Nanobody mutations at the surface of a DUF4296 protein

The binder covers a mostly helical surface of a DUF4296 domain-containing protein from Flavobacteriia, where hydrophobic side chains lie among polar and charged ones.

Target sequence: MKKVIYLCVVFAIFGCSKNPVQQPKVLLDEETMENILFDVAILQSAKANSPEVLQSNNIDTKDFIYKKYKIDSATYHQNNRYYAGDVRKHKHMHKRVLARLEELTKSQTNTITK

Starting nanobody: EVQLVESGGGVVQPGGSLRLSCAASGFELGFSNMYWYRQAAGIERELIASINFVGFKNYADSVKGRFTISRDNSENTMYLQMNSLRAEDTGLYYCVKNNKPTPRIREEDLVWGQGTLVTVSS

Structure prediction before any mutation:
Amino acid sequence: MKKVIYLCVVFAIFGCSKNPVQQPKVLLDEETMENILFDVAILQSAKANSPEVLQSNNIDTKDFIYKKYKIDSATYHQNNRYYAGDVRKHKHMHKRVLARLEELTKSQTNTITK
Amino acid sequence: EVQLVESGGGVVQPGGSLRLSCAASGFELGFSNMYWYRQAAGIERELIASINFVGFKNYADSVKGRFTISRDNSENTMYLQMNSLRAEDTGLYYCVKNNKPTPRIREEDLVWGQGTLVTVSS
């Protein structure tokens, strides 16, 4: 009993310190946040390299994100801070975003497939 | 419910033009990766044009310079302008949506319209 209680206390201590950042009032799930990060990366690249495409499609980069995901600036920034405070999860999300960006680059340079 | 309804197919002579439309409902077309596919008899479906959510366009070599993909996000409608049509362009033309936010195309992620028939003959 004492050994089992000691082990439970150790696990509880580790669990309590996962993310020091205050949880957002509207918490976006991990998949949604990843999709936002991917879209932001695409829009930032387009703004830097092909601003005429954004202009011809009437895309304001901030407004696009807020309209697509039905969020306001406060929700976006609160979630961005929250996920950045979970270092392991944030690292994995950015790796997945990078992988999706690399696939996009391959797709644009290769012949269109089925 | 996601729906894609193609229109504008028909019979046209070689060298002629057609404009296909795809009316989308149940989602925002301007937030999606969209495609035109075609299928001639006895041949696998061919991806011929794409437009991503930003507006970047890509074309198969077989149609490049003759076909133009476009969209009107306010009307939730995608278009394919087909010029200098050839007999080999005959086939069933599909409007297609990727259900995933990734540019990777997987068959199981695609939502298909019913298709519109294009016939190019004298």

Every structure and every effect on binding here is computed, not measured. Numbering runs sequentially along each chain and follows no antibody scheme. Residues belong to the binder unless marked as the target's.

1. What does G55D do in CDR2, where glycine only grazes target V53 and N57? It is predicted to be deleterious, so the starting design stays. The binder has no reliable placement, perhaps because a charge is poorly accommodated here.

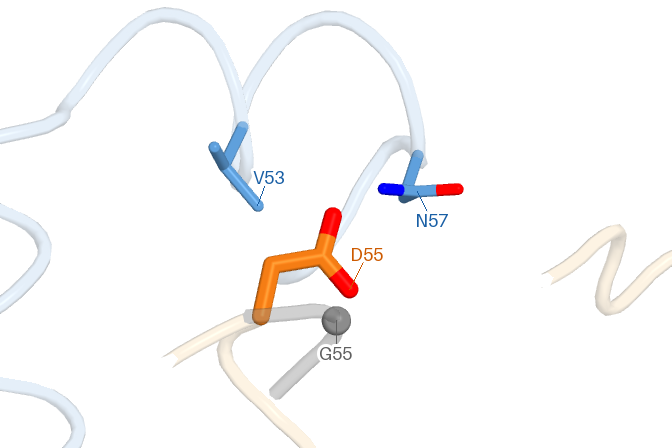
G55D beside target V53 and N57, with the old side chain gray, the new one orange and target residues blue. These views use one predicted model apiece and draw its polar contacts as dashes; the text goes by what most predictions agree on, which may be fewer bonds.

2. How does G30R fare in CDR1, where glycine brushes target F64? The modelled interaction gets stronger, and G30R is carried forward. P103 in CDR3 gains packing against target F38, but R30 itself lies near the like charge of target K67. Its local contacts do not explain the gain.

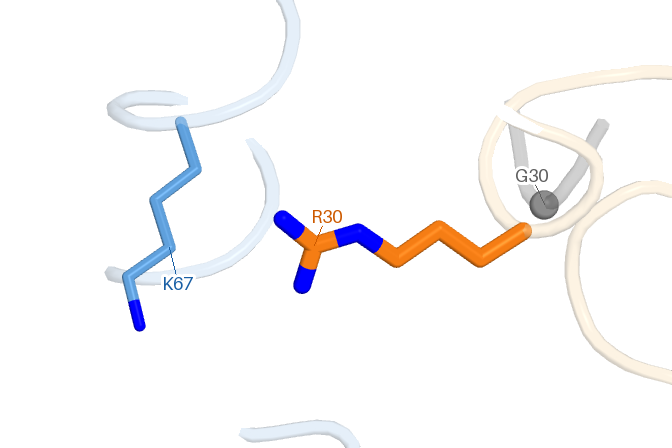
G30R beside target K67.

3. What follows from G55L+F56L, which replaces both the CDR2 glycine and a ring resting on target A46, S50 and V53? The pair is predicted to be strongly deleterious against the best design so far and is dropped. The binder shifts: L55 meets target V53 and V54 meets target I42 and L43, but L56 only skims target Q108. V54 and framework R71 lose their hydrogen bonds to target N57. Either mutation could be responsible.

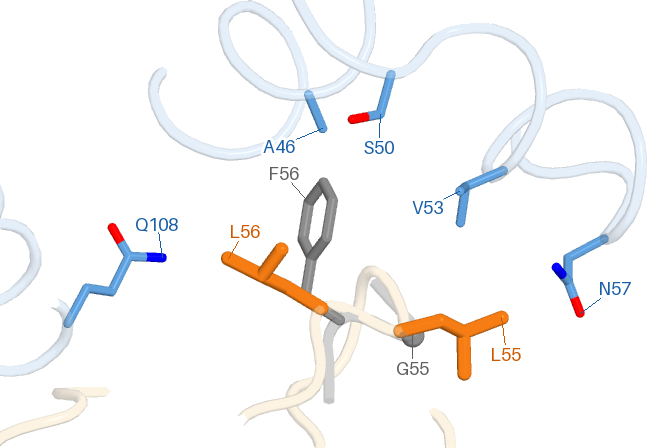
G55L+F56L with target A46, S50, V53, N57 and Q108.

4. What about G55T, a small polar replacement for the glycine near target V53 and N57? The modelled interaction gets weaker, and glycine stays. T55 packs against and hydrogen-bonds to target N57, and V54 reaches target I42 and L43. These gains may not repay the lost V54 and R71 hydrogen bonds to target N57 and the lost F56 contact with target A46.

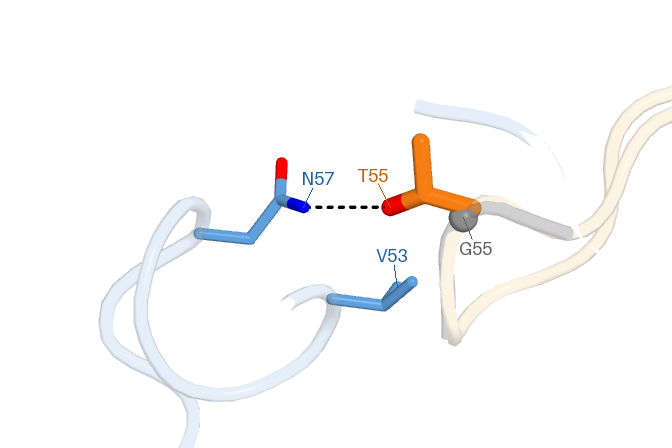
G55T beside target V53 and N57.

5. What happens with F31Q, at a CDR1 ring lying against target F64, K67 and K68? It is predicted to be strongly deleterious and is discarded. No dependable binding arrangement emerges. Glutamine probably cannot replace a ring's packing against an aromatic neighbour and the hydrocarbon stems of lysines.

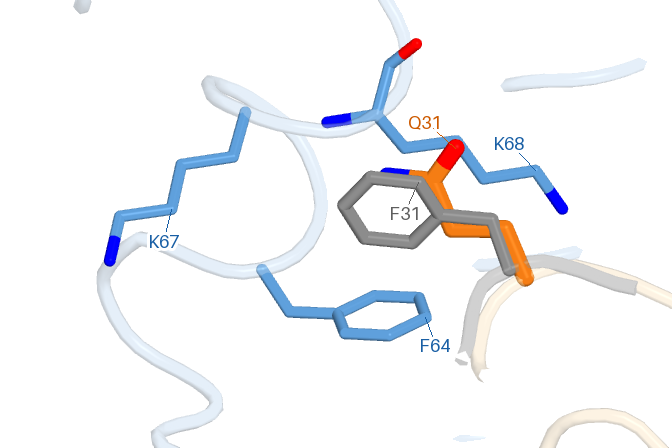
F31Q with target F64, K67 and K68.

6. How does F53N+G55A fare, given that F53 in CDR2 nestles against target D39, I42, L43 and F64, while G55 makes little contact? The modelled interaction gets much weaker, and neither mutation is kept. The binder's position becomes uncertain. Losing the ring's hydrophobic packing is a plausible cause, though this design cannot separate the two changes.

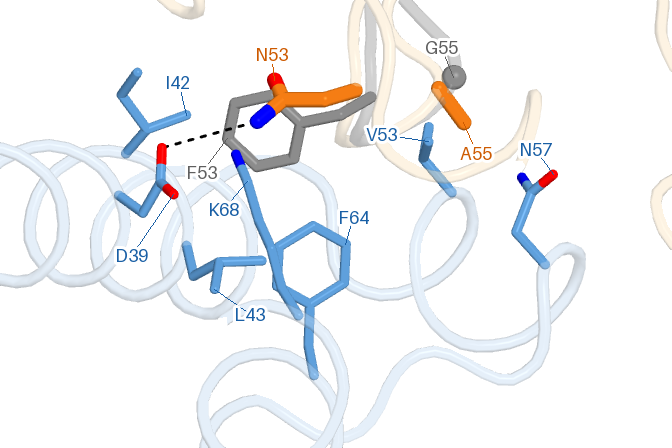
F53N+G55A with target D39, I42, L43, V53, N57 and F64.

7. What does R30L+F31Q do, removing the charge near target K67 and the ring against target F64, K67 and K68? It is predicted to be strongly deleterious and is set aside. As with F31Q alone, the binder finds no clear placement, so leucine at 30 offers no rescue.

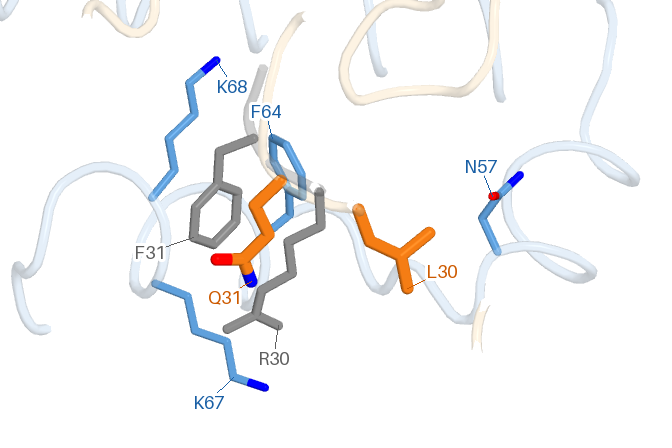
R30L+F31Q with target N57, F64, K67 and K68.

8. What about F31L, which keeps a hydrophobic residue at the site touching target F64, K67 and K68? The modelled interaction gets much weaker, so F31 remains. The complex cannot be modelled with confidence. Hydrophobicity alone seems insufficient, and the ring's size or flatness may matter.

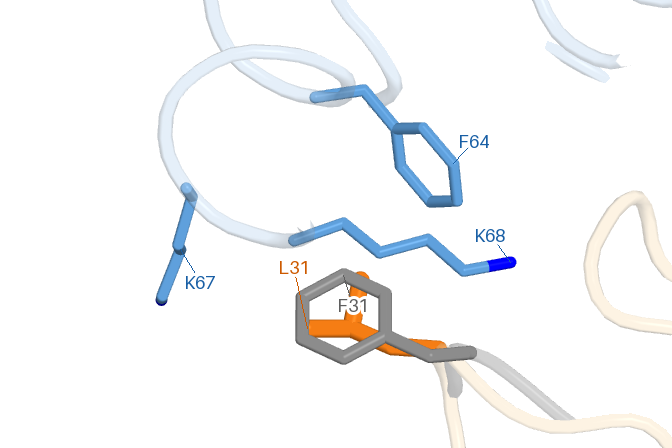
F31L with target F64, K67 and K68.

9. How does F31W, a larger aromatic, fare at that same site? It is predicted to be strongly deleterious and is not kept. W31 contacts target F64 and K68 but no longer K67, and F53 loses target L43. V54 gains target I42, and the P101 backbone hydrogen-bonds to target R100. The extra bulk may disturb a fit suited to phenylalanine.

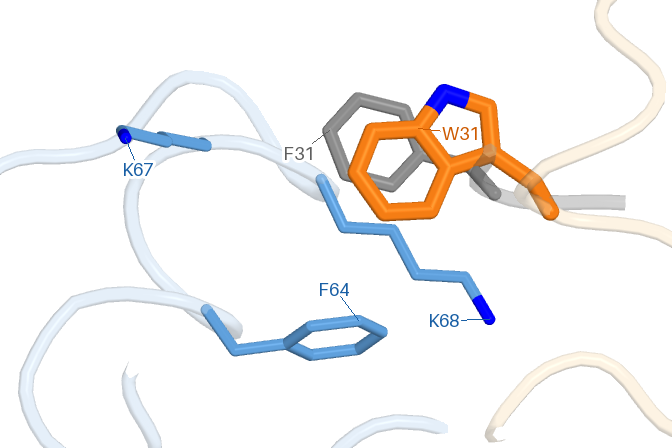
F31W with target F64, K67 and K68.

10. What comes of R30D+N58T, reversing the charge near target K67 and changing a CDR2 residue that grazes target Q108? The modelled interaction gets much weaker, and both mutations are dropped. Although aspartate might be expected to attract lysine, no reliable arrangement results, leaving the cause unresolved.

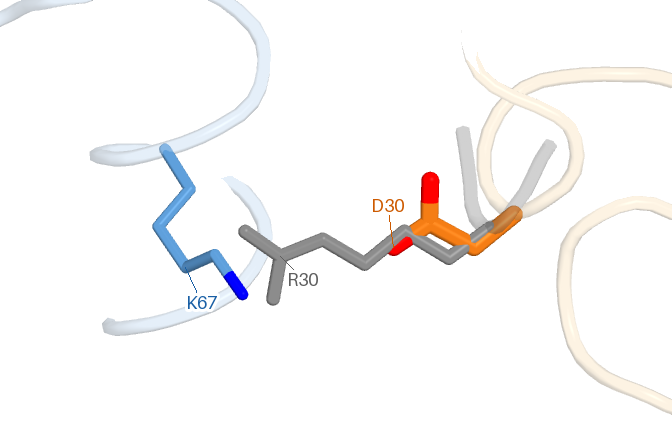
R30D beside target K67.

11. What does P101L+R104Y do in CDR3, where P101 rests on target N35 and R104 forms a salt bridge with target E103? The pair is predicted to be strongly deleterious and is discarded. The binder's placement is unclear. Proline may help shape the loop, but its contribution is not isolated.

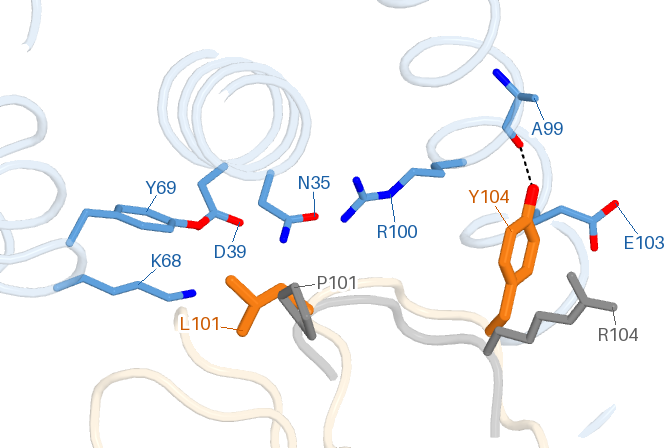
P101L+R104Y with target residues including N35, R100 and E103.

12. How does F53V fare, putting a smaller hydrophobic residue where the ring meets target D39, I42, L43 and F64? The modelled interaction gets much weaker, and F53 stays. No trustworthy arrangement is found, and valine is probably too short to span this patch.

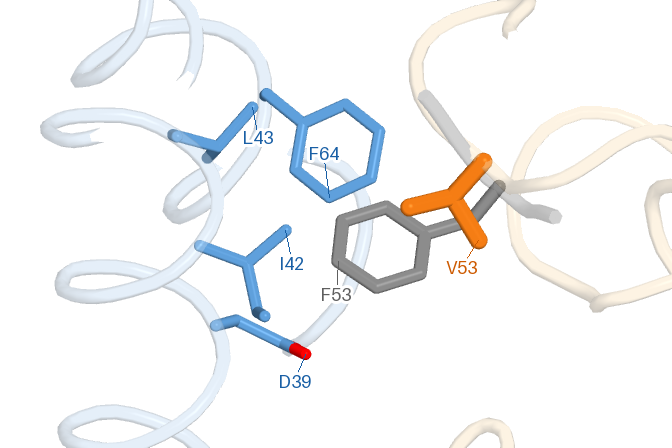
F53V with target D39, I42, L43 and F64.

13. What follows from V54L+N58Y, where the V54 backbone hydrogen-bonds to target N57 and N58 skims target Q108? This design is predicted to be strongly deleterious and is set aside. L54 keeps the hydrogen bond and touches target I42, while Y58 meets target T111. F53 loses target L43, which suggests disturbed central packing, though either mutation could cause it.

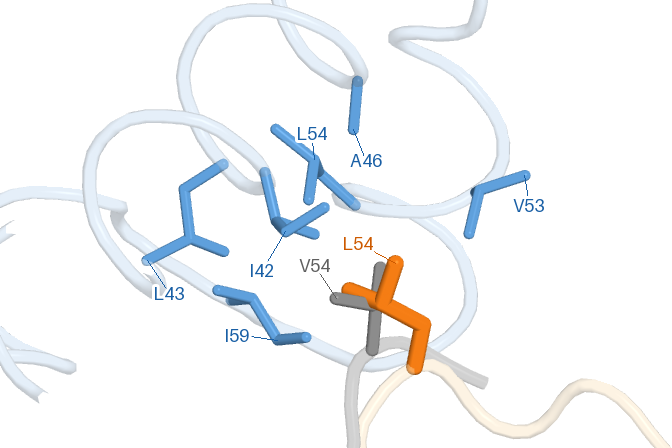
V54L with target I42, L43, A46, V53, L54 and I59.

14. What does R104E do, reversing the charge that pairs with target E103? It is predicted to be neutral, and the best design so far keeps R104. The binder shifts, and E104 has no lasting target contact. The salt bridge therefore appears dispensable.

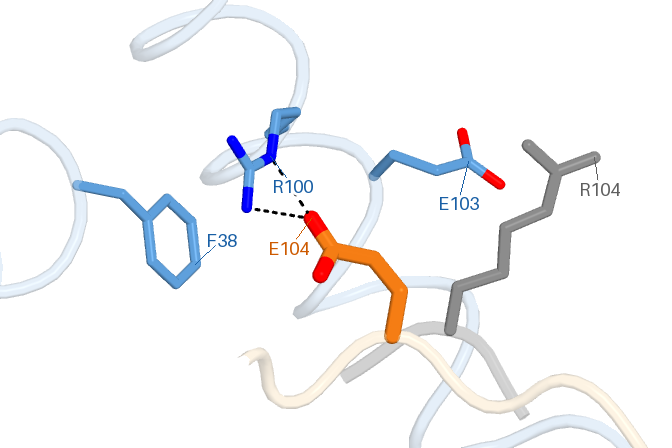
R104E with target F38, R100 and E103.

15. What about G55F, placing a ring where glycine lightly touches target V53 and N57? It is predicted to be beneficial and joins G30R. F55 lies against target V53, N57 and I59. V54 trades its backbone hydrogen bond for packing against target I42, L43 and A46, while F56 leaves target S50 and V53. The broad ring may supply enough packing to repay these losses, as the smaller threonine apparently does not.

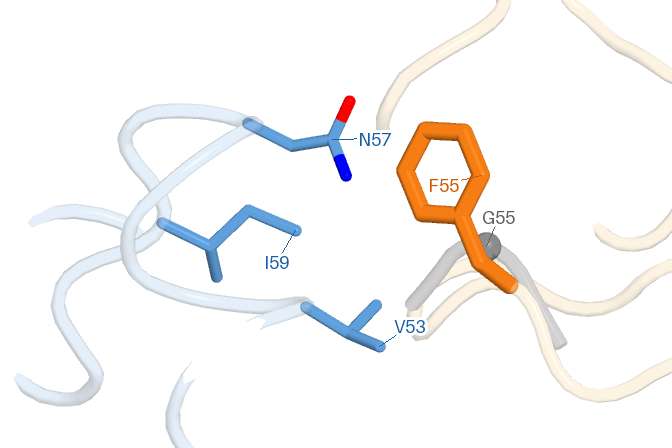
G55F with target V53, N57 and I59.

16. How does F53W fare, enlarging the ring against target D39, I42, L43 and F64? The modelled interaction gets much weaker, so phenylalanine stays. W53 touches the same residues, but V54 loses target A46 and L54, and F55 loses target V53. Tryptophan may push its neighbours away from the surface.

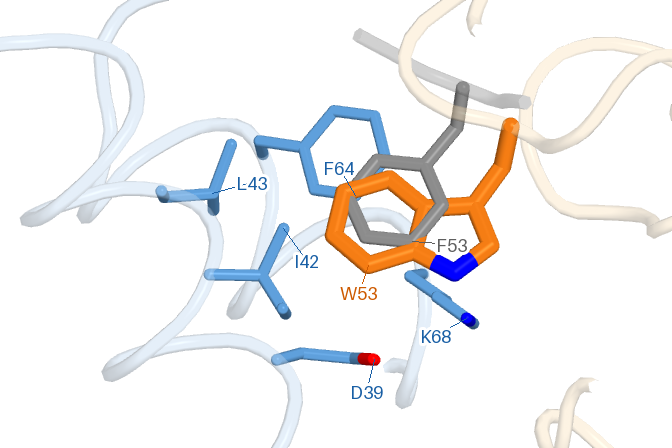
F53W with target D39, I42, L43, F64 and K68.

17. What comes of F56R+T102D, now that F56 lacks a stable target contact and T102 in CDR3 only brushes target R100? The modelled interaction gets stronger, and both mutations are kept. R56 has no consistent partner, and D102 still only grazes target R100. As the binder shifts, P103 gains packing against target R100 and P101 loses a backbone hydrogen bond to it. Charge attraction from D102 might help, but the contacts give no clear explanation and neither mutation is tested alone.

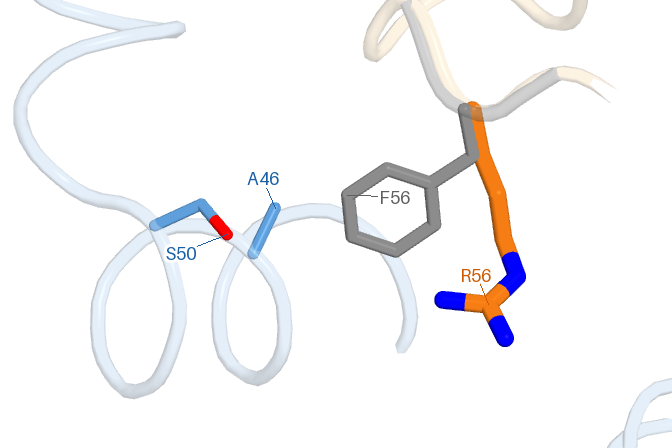
F56R with target A46 and S50.

The best design overall is G30R+G55F+F56R+T102D. Its interface is modelled with confidence, and its predicted interaction is much stronger than the starting design's.

Final sequence: EVQLVESGGGVVQPGGSLRLSCAASGFELRFSNMYWYRQAAGIERELIASINFVFRKNYADSVKGRFTISRDNSENTMYLQMNSLRAEDTGLYYCVKNNKPDPRIREEDLVWGQGTLVTVSS

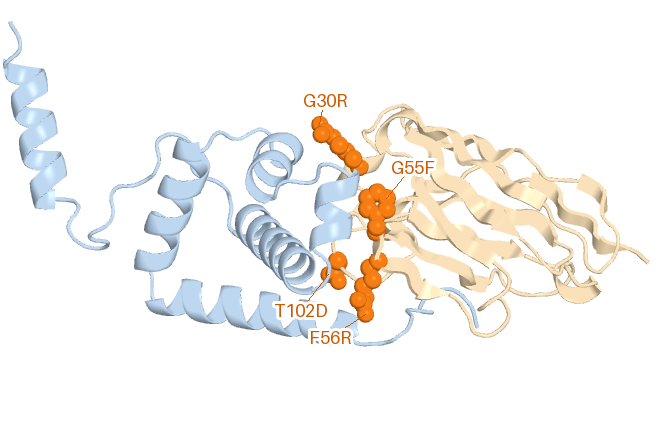
The final complex, with the target pale blue, the binder pale orange and side chains that differ from the start as orange spheres.

The predictions favor a binder built around well-fitted phenylalanines: F31 against target F64, K67 and K68, and F53 against target D39, I42, L43 and F64. Both smaller side chains and tryptophan are strongly disfavored at these positions. Phenylalanine at 55 extends the packing to target V53, N57 and I59, with V54 against the adjoining hydrophobic patch. Aspartate and threonine at 55 are disfavored.

In CDR3, P101 rests on target N35, P103 lies against target F38, R100, E103 and L104, and K100 forms a salt bridge with target E31. The R104 salt bridge appears optional. The predictions also favor arginine at 30 and, as a pair, R56 and D102, for reasons the contacts leave open. Above all, they favor adding contacts that leave the packing of F31 and F53 intact.